Interviewer: The target is a type 1 glutamine amidotransferase-like domain-containing protein from Actinomycetota.

Target sequence: MVELGWKSVGMLELTALPSIDEENWVPMVRETDALLVCGGDVLYLHHWMRESGLADLFPSLSETVYVGLSAGSMVMAPHVGQEFVGWKPAADGDSALGVVGFSIFPHLDNVMCPQNTMADAEKWAARVPVPGYAVDDETAIMVVDGAVQVISEGHWKLFER

Starting minibinder: MEHRVFRVIVRLKSGNILIQFVLVPKDVKDDEEVRRIVERAVDDFKDFLGVDEDHEIEMEELPTNRPVYSYKDLQ

Predicted structure:
């Protein structure tokens, strides 16, 4: 449901973008009110955001809101944490886009993710070199002009660095 | 499996717009089957967004300059 006043929402197919002319997708990215990026393997997503050229556009998007879910939120961090490394690019370990200065541990206490406990979040936070937010599925992190706000109907924890 | 790339503009009855890129396996030649694949992708996106209103679609196949594979095909 588009409850936030957005009139247009786009979803990209990242593996297709390098194979089509940029004129066929870049205007959509620049002009859509919200760009939705969903789950999957976070480092695979990072790879295709780089390869497609999408990641290079993010600094120039002044009117588009990026909405990340699961891996789509984690990819914005400078490090995802070794606990979330599945698909491995050859050189970078757990590095991601670094658009924000913190890392995210999602699905806290989700019954479908039984290892995503606060205890596991504490272990994860100790290993990432930046602040970490552990968040449940009722928690969102909003970043506007570098200011970070947590909006929650559930529980979350910030691990300071 | 190589895929064809379709840009799909979804016009909701409210006037809101969804924009998707949908991959269709290249061996699908039947236009009716292409449309069924696209409509399923649109319904999935609407379900994900919690949208429960009728829609109209406009779809356009985009030229590709090298093979396109789906995420599932690359695993």
């Amino acid at each position: 449901m588009v409850e936030l006043g957005w009139k247009s929402v786009g979803m990209l197919e990242l593996t297709a973008l390098p194979s089509i002319d940029e004129e066929n997708w870049v205007p959509m990215v620049r002009e859509t009110d919200a760009l939705l990026v969903c789950g999957g393997d976070v480092l695979y997503l990072h790879h295709w955001m780089r390869e497609s050229g999408l990641a290079d556009l993010f600094p120039s998007l002044s009117e588009t809101v990026y909405v990340g879910l699961s891996a789509g939120s984690m990819v914005m961090a400078p490090h995802v944490g070794q606990e979330f490394v599945g698909w491995k690019p050859a050189a970078d370990g757990d590095s991601a886009l670094g658009v924000v200065g913190f890392s995210i541990f999602p699905h806290l206490d989700n019954v479908m993710c039984p290892q995503n406990t606060m205890a596991d979040a504490e272990k994860w936070a100790a290993r990432v070199p930046v602040p970490g937010y552990a968040v449940d599925d009722e928690t969102a992190i909003m970043v506007v002009d570098g200011a970070v706000q947590v909006i929650s109907e559930g529980h979350w924890k910030l691990f300071e660095r | 499996m190589e895929h064809r790339v379709f840009r799909v503009i979804v016009r909701l009855k409210s006037g809101n717009i969804l924009i998707q890129f949908v991959l269709v396996p290249k061996d699908v030649k039947d236009d009716e089957e292409v449309r069924r694949i696209v409509e399923r992708a649109v319904d999935d996106f609407k379900d994900f967004l919690g949208v429960d209103e009728d829609h109209e679609i406009e779809m356009e196949e985009l030229p590709t300059n090298r093979p396109v594979y789906s995420y599932k095909d690359l695993q």

Designer: The structures and binding effects here, however plausible, are computed rather than measured.

Interviewer: Do the binder mutations V5K and G50V raise, lower or preserve predicted binding?

Designer: They lower it greatly, leaving no reliable pose. V5, on the binder's first strand, rests against target A16 and I20, while loop residue G50 has no steady contact. Lysine may suit that nonpolar patch poorly, or valine may strain the loop. Neither is kept.

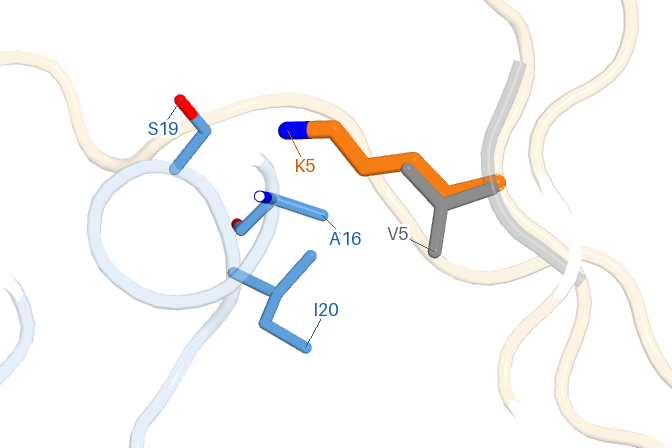
V5K overlaid on the parent pose near target A16, S19 and I20, with old side chains gray, new ones orange and target residues blue. In every panel, a dashed line is a polar contact in that particular model; some don't hold up in repeat predictions, and the text doesn't count them.

Interviewer: Should L62R and P63D go into affinity maturation?

Designer: No; they seem to undermine binding, and the model cannot place this variant confidently. In the parent sequence, loop residue L62 lies against target I20 and N24, and P63 only grazes the target. Losing a hydrophobic contact or proline's rigidity could be responsible.

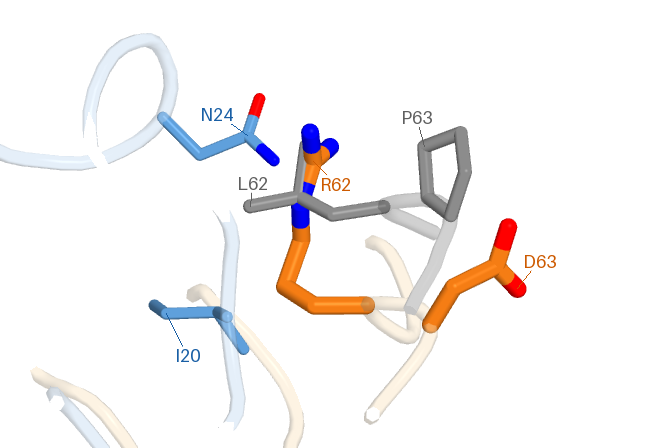
L62R and P63D beside target I20 and N24.

Interviewer: True or false: the I17V variant and the parent sequence bind about equally.

Designer: True, as predicted. On the binder's second strand, valine keeps the backbone hydrogen bonds to target K7 and V9 but loses a contact with target S8. That contact appears dispensable, though with nothing gained, I17 stays.

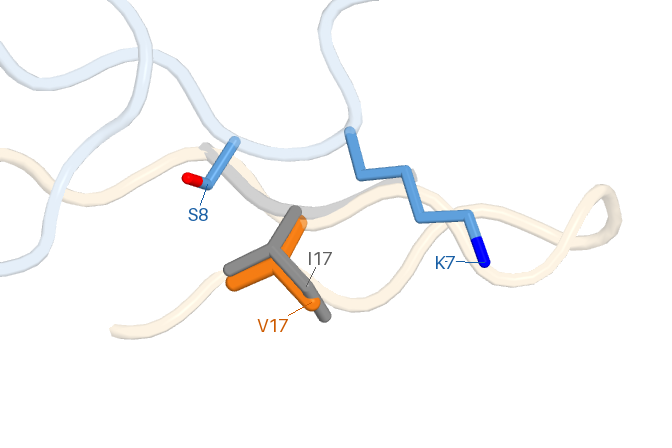
I17V beside target K7 and S8.

Interviewer: Does the variant with L23F, F45L, L62V and L74E lose or gain affinity?

Designer: It loses predicted affinity and is dropped. The original side chains all touch the target: L23 at E13, F45 at M11 and L36, L62 at I20 and N24, and L74 at Y44 and W48. Reshaping three and charging the fourth may disturb too much packing, but without a dependable pose I cannot say which matters.

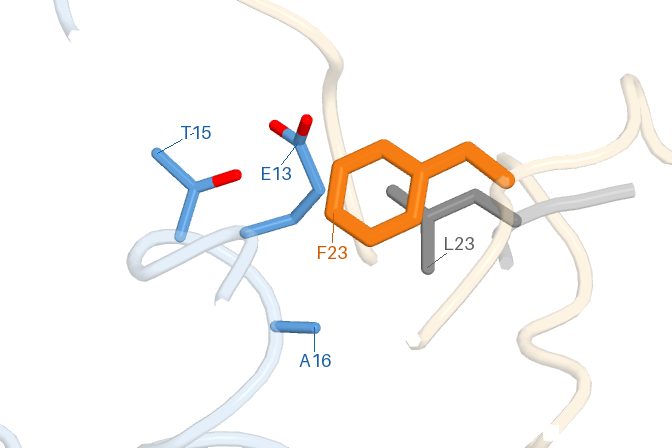
L23F near target E13, T15 and A16.

Interviewer: Can you tell me whether N16W and V68W improve or worsen binding?

Designer: They worsen it in the prediction, and the pose becomes uncertain. Originally, N16 on the second strand touches target K7, and loop residue V68 touches target A16. Tryptophan may be too bulky at either site, so both are left behind.

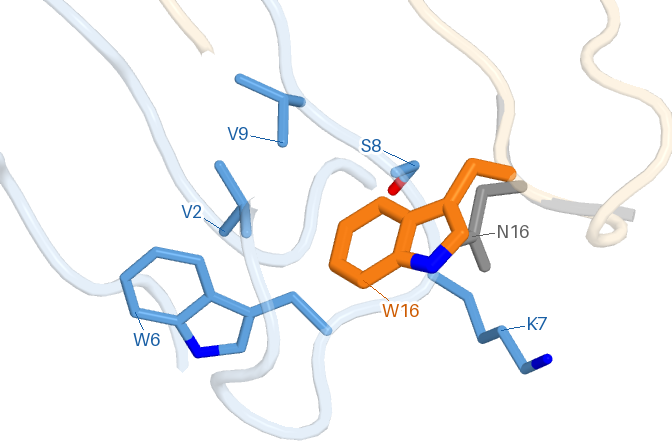
N16W near target V2, W6, K7, S8 and V9.

Interviewer: Do L23I, F45W, Y71L and L74M raise, lower or preserve binding?

Designer: They are expected to preserve it. Binder I23 still meets target E13, W45 lies along target V9 to M11, and M74 retains target Y44 and W48. L71 keeps target Y44 but loses tyrosine's hydrogen bond to the target D41 backbone, while binder R66 gains a salt bridge to target E51. These hydrophobic replacements seem tolerated together, but the parent sequence stands.

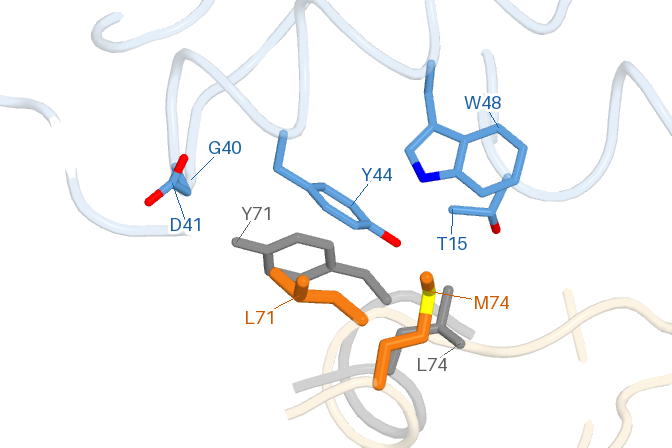
Y71L and L74M near target T15, D41, Y44 and W48.

Interviewer: Should I19E and F21Q go into affinity maturation?

Designer: Yes; they seem to boost binding greatly. Both lie on the second strand and keep its backbone pairing with target V9 and M11. E19 touches target M28, as isoleucine does. Q21 gives up phenylalanine's contacts with target I20, W25 and M28, keeps L12, and hydrogen-bonds to the backbone of target E13.

Satisfying a backbone polar group may be worth more here than aromatic packing, although the mutations arrive together and cannot be credited separately. This becomes the parent sequence.

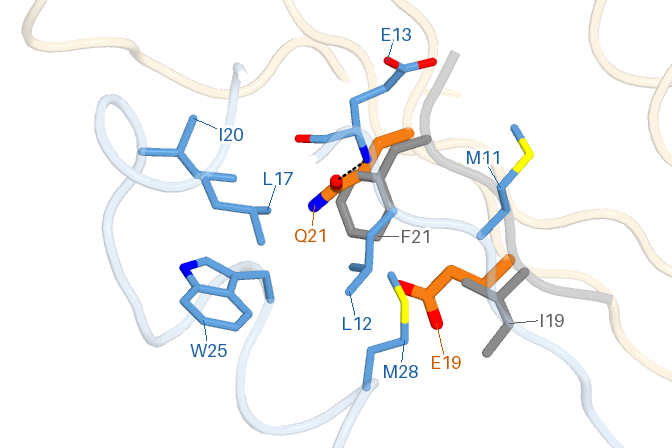
F21Q and I19E among target M11, L12, E13, I20, W25 and M28.

Interviewer: True or false: the N65K variant binds about as well as the parent sequence.

Designer: False; it is predicted to bind better. This loop position keeps its backbone hydrogen bond and packing with target S19, and lysine adds a salt bridge to target D21. Its length and positive charge probably explain the gain. K65 is carried forward.

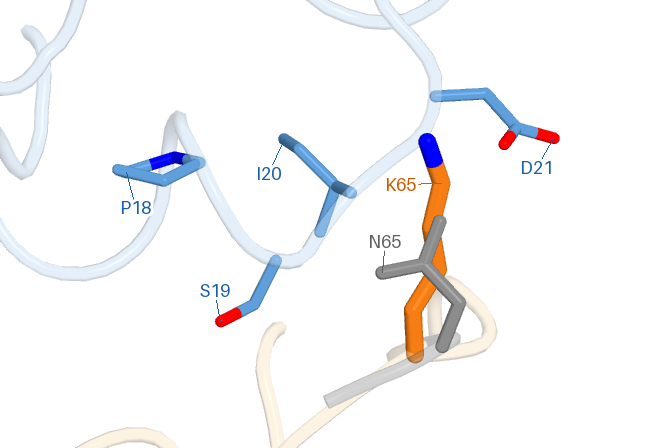
N65K beside target P18, S19, I20 and D21.

Interviewer: Does the L49R variant lose or gain affinity?

Designer: Neither, by the prediction. This residue on the binder's helix trades a contact with target M1 for one with target V9. Arginine's long aliphatic portion can pack too, so the exchange may be even. It is not adopted.

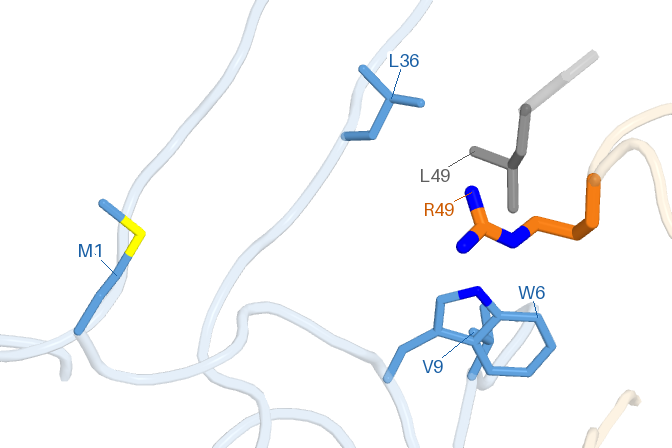
L49R near target M1, W6, V9 and L36.

Interviewer: Do Q20M, Q21F, D27N and K46M improve or worsen binding?

Designer: They worsen predicted binding sharply and are discarded. Binder M20 settles against target M11, while positions 27 and 46 remain without steady contacts. F21 recovers target I20, W25 and M28 but forfeits the hydrogen bond to target E13. That fits glutamine being valuable, though three other mutations cloud the inference.

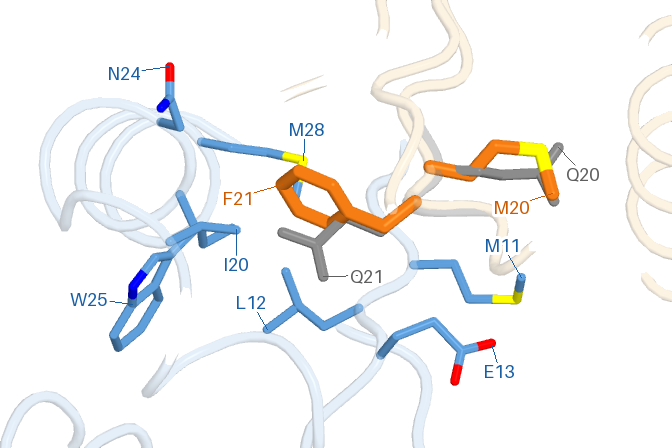
Q21F and Q20M near target M11, E13, I20, W25 and M28.

Interviewer: Do L23R, P63V, P67H and L74Q raise, lower or preserve binding?

Designer: They lower it greatly in the model. Binder R23 gains a hydrogen bond to target T15, but Q74 loses leucine's contacts with target T15 and W48. Binder Q21 also loses its backbone bond to target M11, and binder R66 its bond to target P18. Replacing two prolines may loosen the loop as well. One new bond apparently cannot compensate, and nothing is kept.

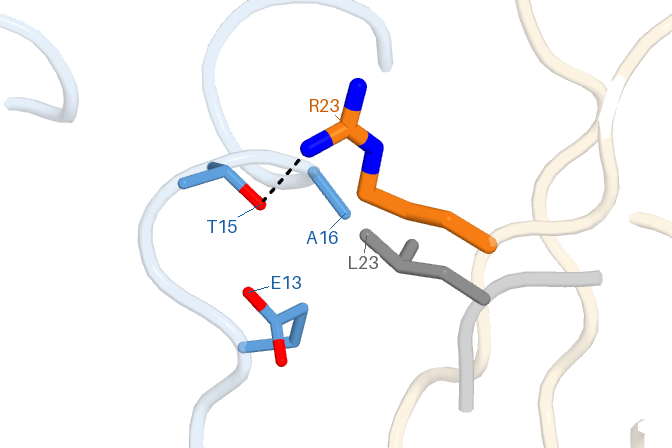
L23R beside target E13, T15 and A16.

Interviewer: Should Q20M, D27N, E32G and L49R go into affinity maturation?

Designer: Yes; together they seem to boost binding, and they enter the parent sequence. Binder M20 packs against target M11, which glutamine only brushes, and R49 meets target V9, as does binder L18. N27 and G32 have no steady contacts, and binder N16 and I17 let go of target K7.

Since L49R alone looks neutral, the methionine packing is a plausible contributor, but it is not isolated. Q20M and D27N also occur in the Q21F variant, which points suspicion there toward Q21F or K46M.

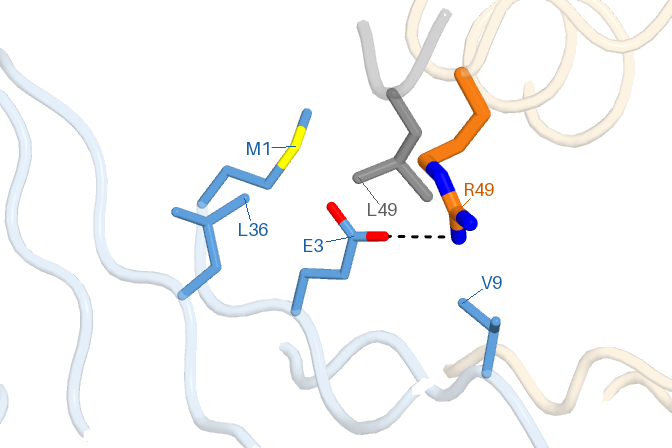
L49R near target M1, E3, V9 and L36.

Interviewer: True or false: the L74Y variant and the parent sequence bind about equally.

Designer: False; the variant is predicted to bind worse. Near the binder's C-terminus, tyrosine keeps leucine's contacts with target T15 and W48 and adds Y44. The contacts don't explain the decline, though a rigid ring may fit less comfortably. L74 stays.

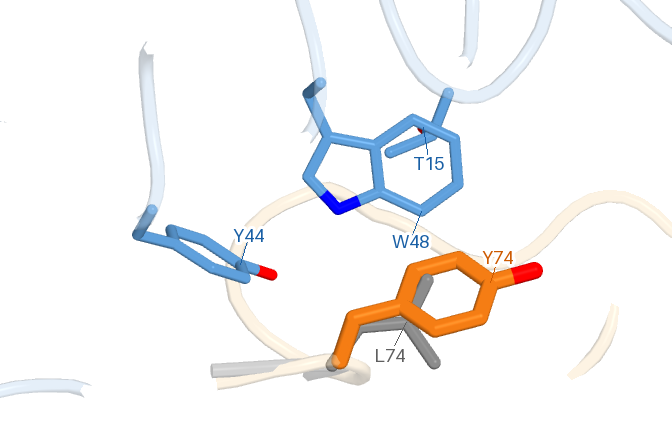
L74Y beside target T15, Y44 and W48.

Interviewer: Does the variant with E19Q, Q21L, F45Q and Y69F lose or gain affinity?

Designer: It loses a great deal of predicted affinity and is set aside. Binder Q19 and F69 keep their predecessors' contacts. L21 has no polar side chain to bond to the target E13 backbone, and Q45 loses target V9. Binder M20 and R49 also slip off the target's strand. Losing Q21 again accompanies a large drop, but weaker packing could contribute.

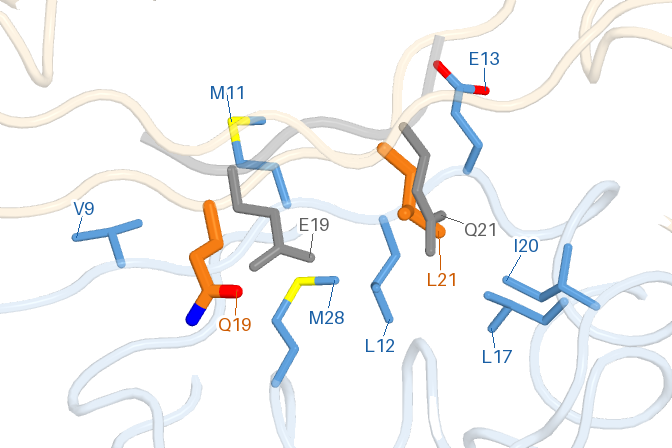
Q21L and E19Q near target V9, M11, L12, E13 and M28.

Interviewer: Do E19D, R49L, L62M and L74S improve or worsen binding?

Designer: They worsen it greatly in the prediction, so none is kept. Binder D19 retains the strand pairing, and L49 shifts from target V9 to V2. M62 loses target I20, as does binder V5. S74 hydrogen-bonds to target Y44 but leaves T15 and W48, and binder Y71 loses target W48 too. Less hydrophobic cover on I20 and W48 may be the cost, though the shorter aspartate cannot be cleared.

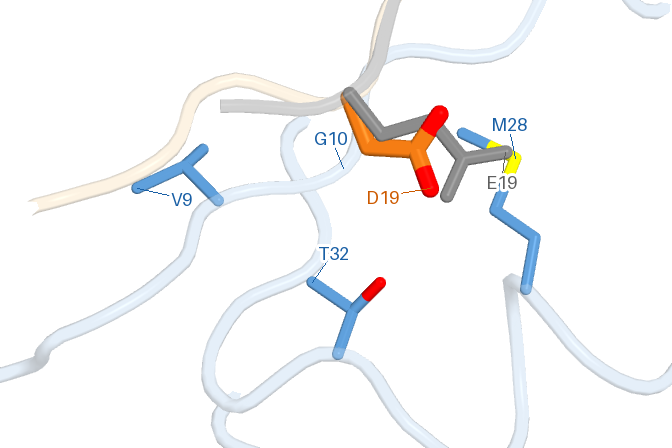
E19D near target V9, G10, M28 and T32, with the parent binder overlaid on the variant's pose.

Interviewer: Do Q21R, T64H, V68Y and S70L raise, lower or preserve binding?

Designer: They lower predicted binding greatly, and no trustworthy pose emerges. In the parent sequence, Q21 bonds to target E13, V68 rests on target A16, and T64 and S70 only skim the surface. Every replacement is larger, so crowding is plausible. All are dropped.

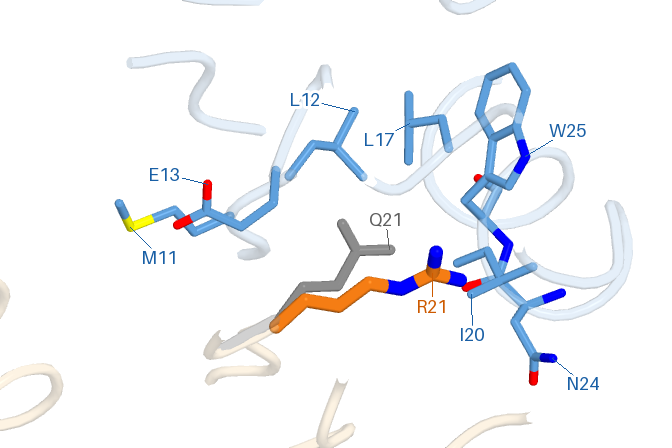
Q21R overlaid on the parent pose near target M11, L12, E13, I20 and W25.

Interviewer: Which design comes out best overall?

Designer: The one carrying I19E, Q20M, F21Q, D27N, E32G, L49R and N65K. It has a confidently modelled interface and is predicted to bind far better than the start.

Final sequence: MEHRVFRVIVRLKSGNILEMQVLVPKNVKDDGEVRRIVERAVDDFKDFRGVDEDHEIEMEELPTKRPVYSYKDLQ

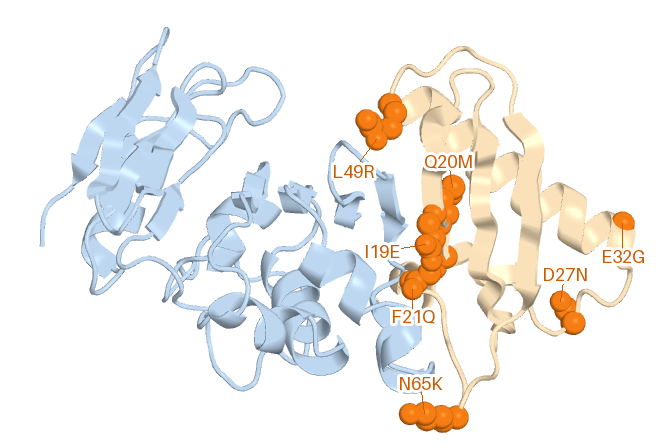
The final complex, with the target pale blue, the binder pale orange and side chains that differ from the start as orange spheres.

Interviewer: What does this target want from a binder?

Designer: The predictions favor a strand whose positions 17, 19 and 21 pair with the backbone of target V9 to M11. They favor E19 together with Q21, whose side chain reaches the target E13 backbone, and nonpolar packing on target V9 and M11 from binder L18, M20 and F45.

Along the binder's tail, they favor backbone bonds to target T15, S19 and Y44, and lysine at 65 facing target D21, the only gain traced to a single mutation. Modest hydrophobic side chains at binder 5, 62 and 68 cover target A16 and I20, while binder Y71 and L74 cover target W48.

They disfavor tyrosine at 74. With less certainty, since these mutations come in groups, they also argue against replacing Q21, putting charge at 5 or 62, adding bulk at 68, or making 74 polar.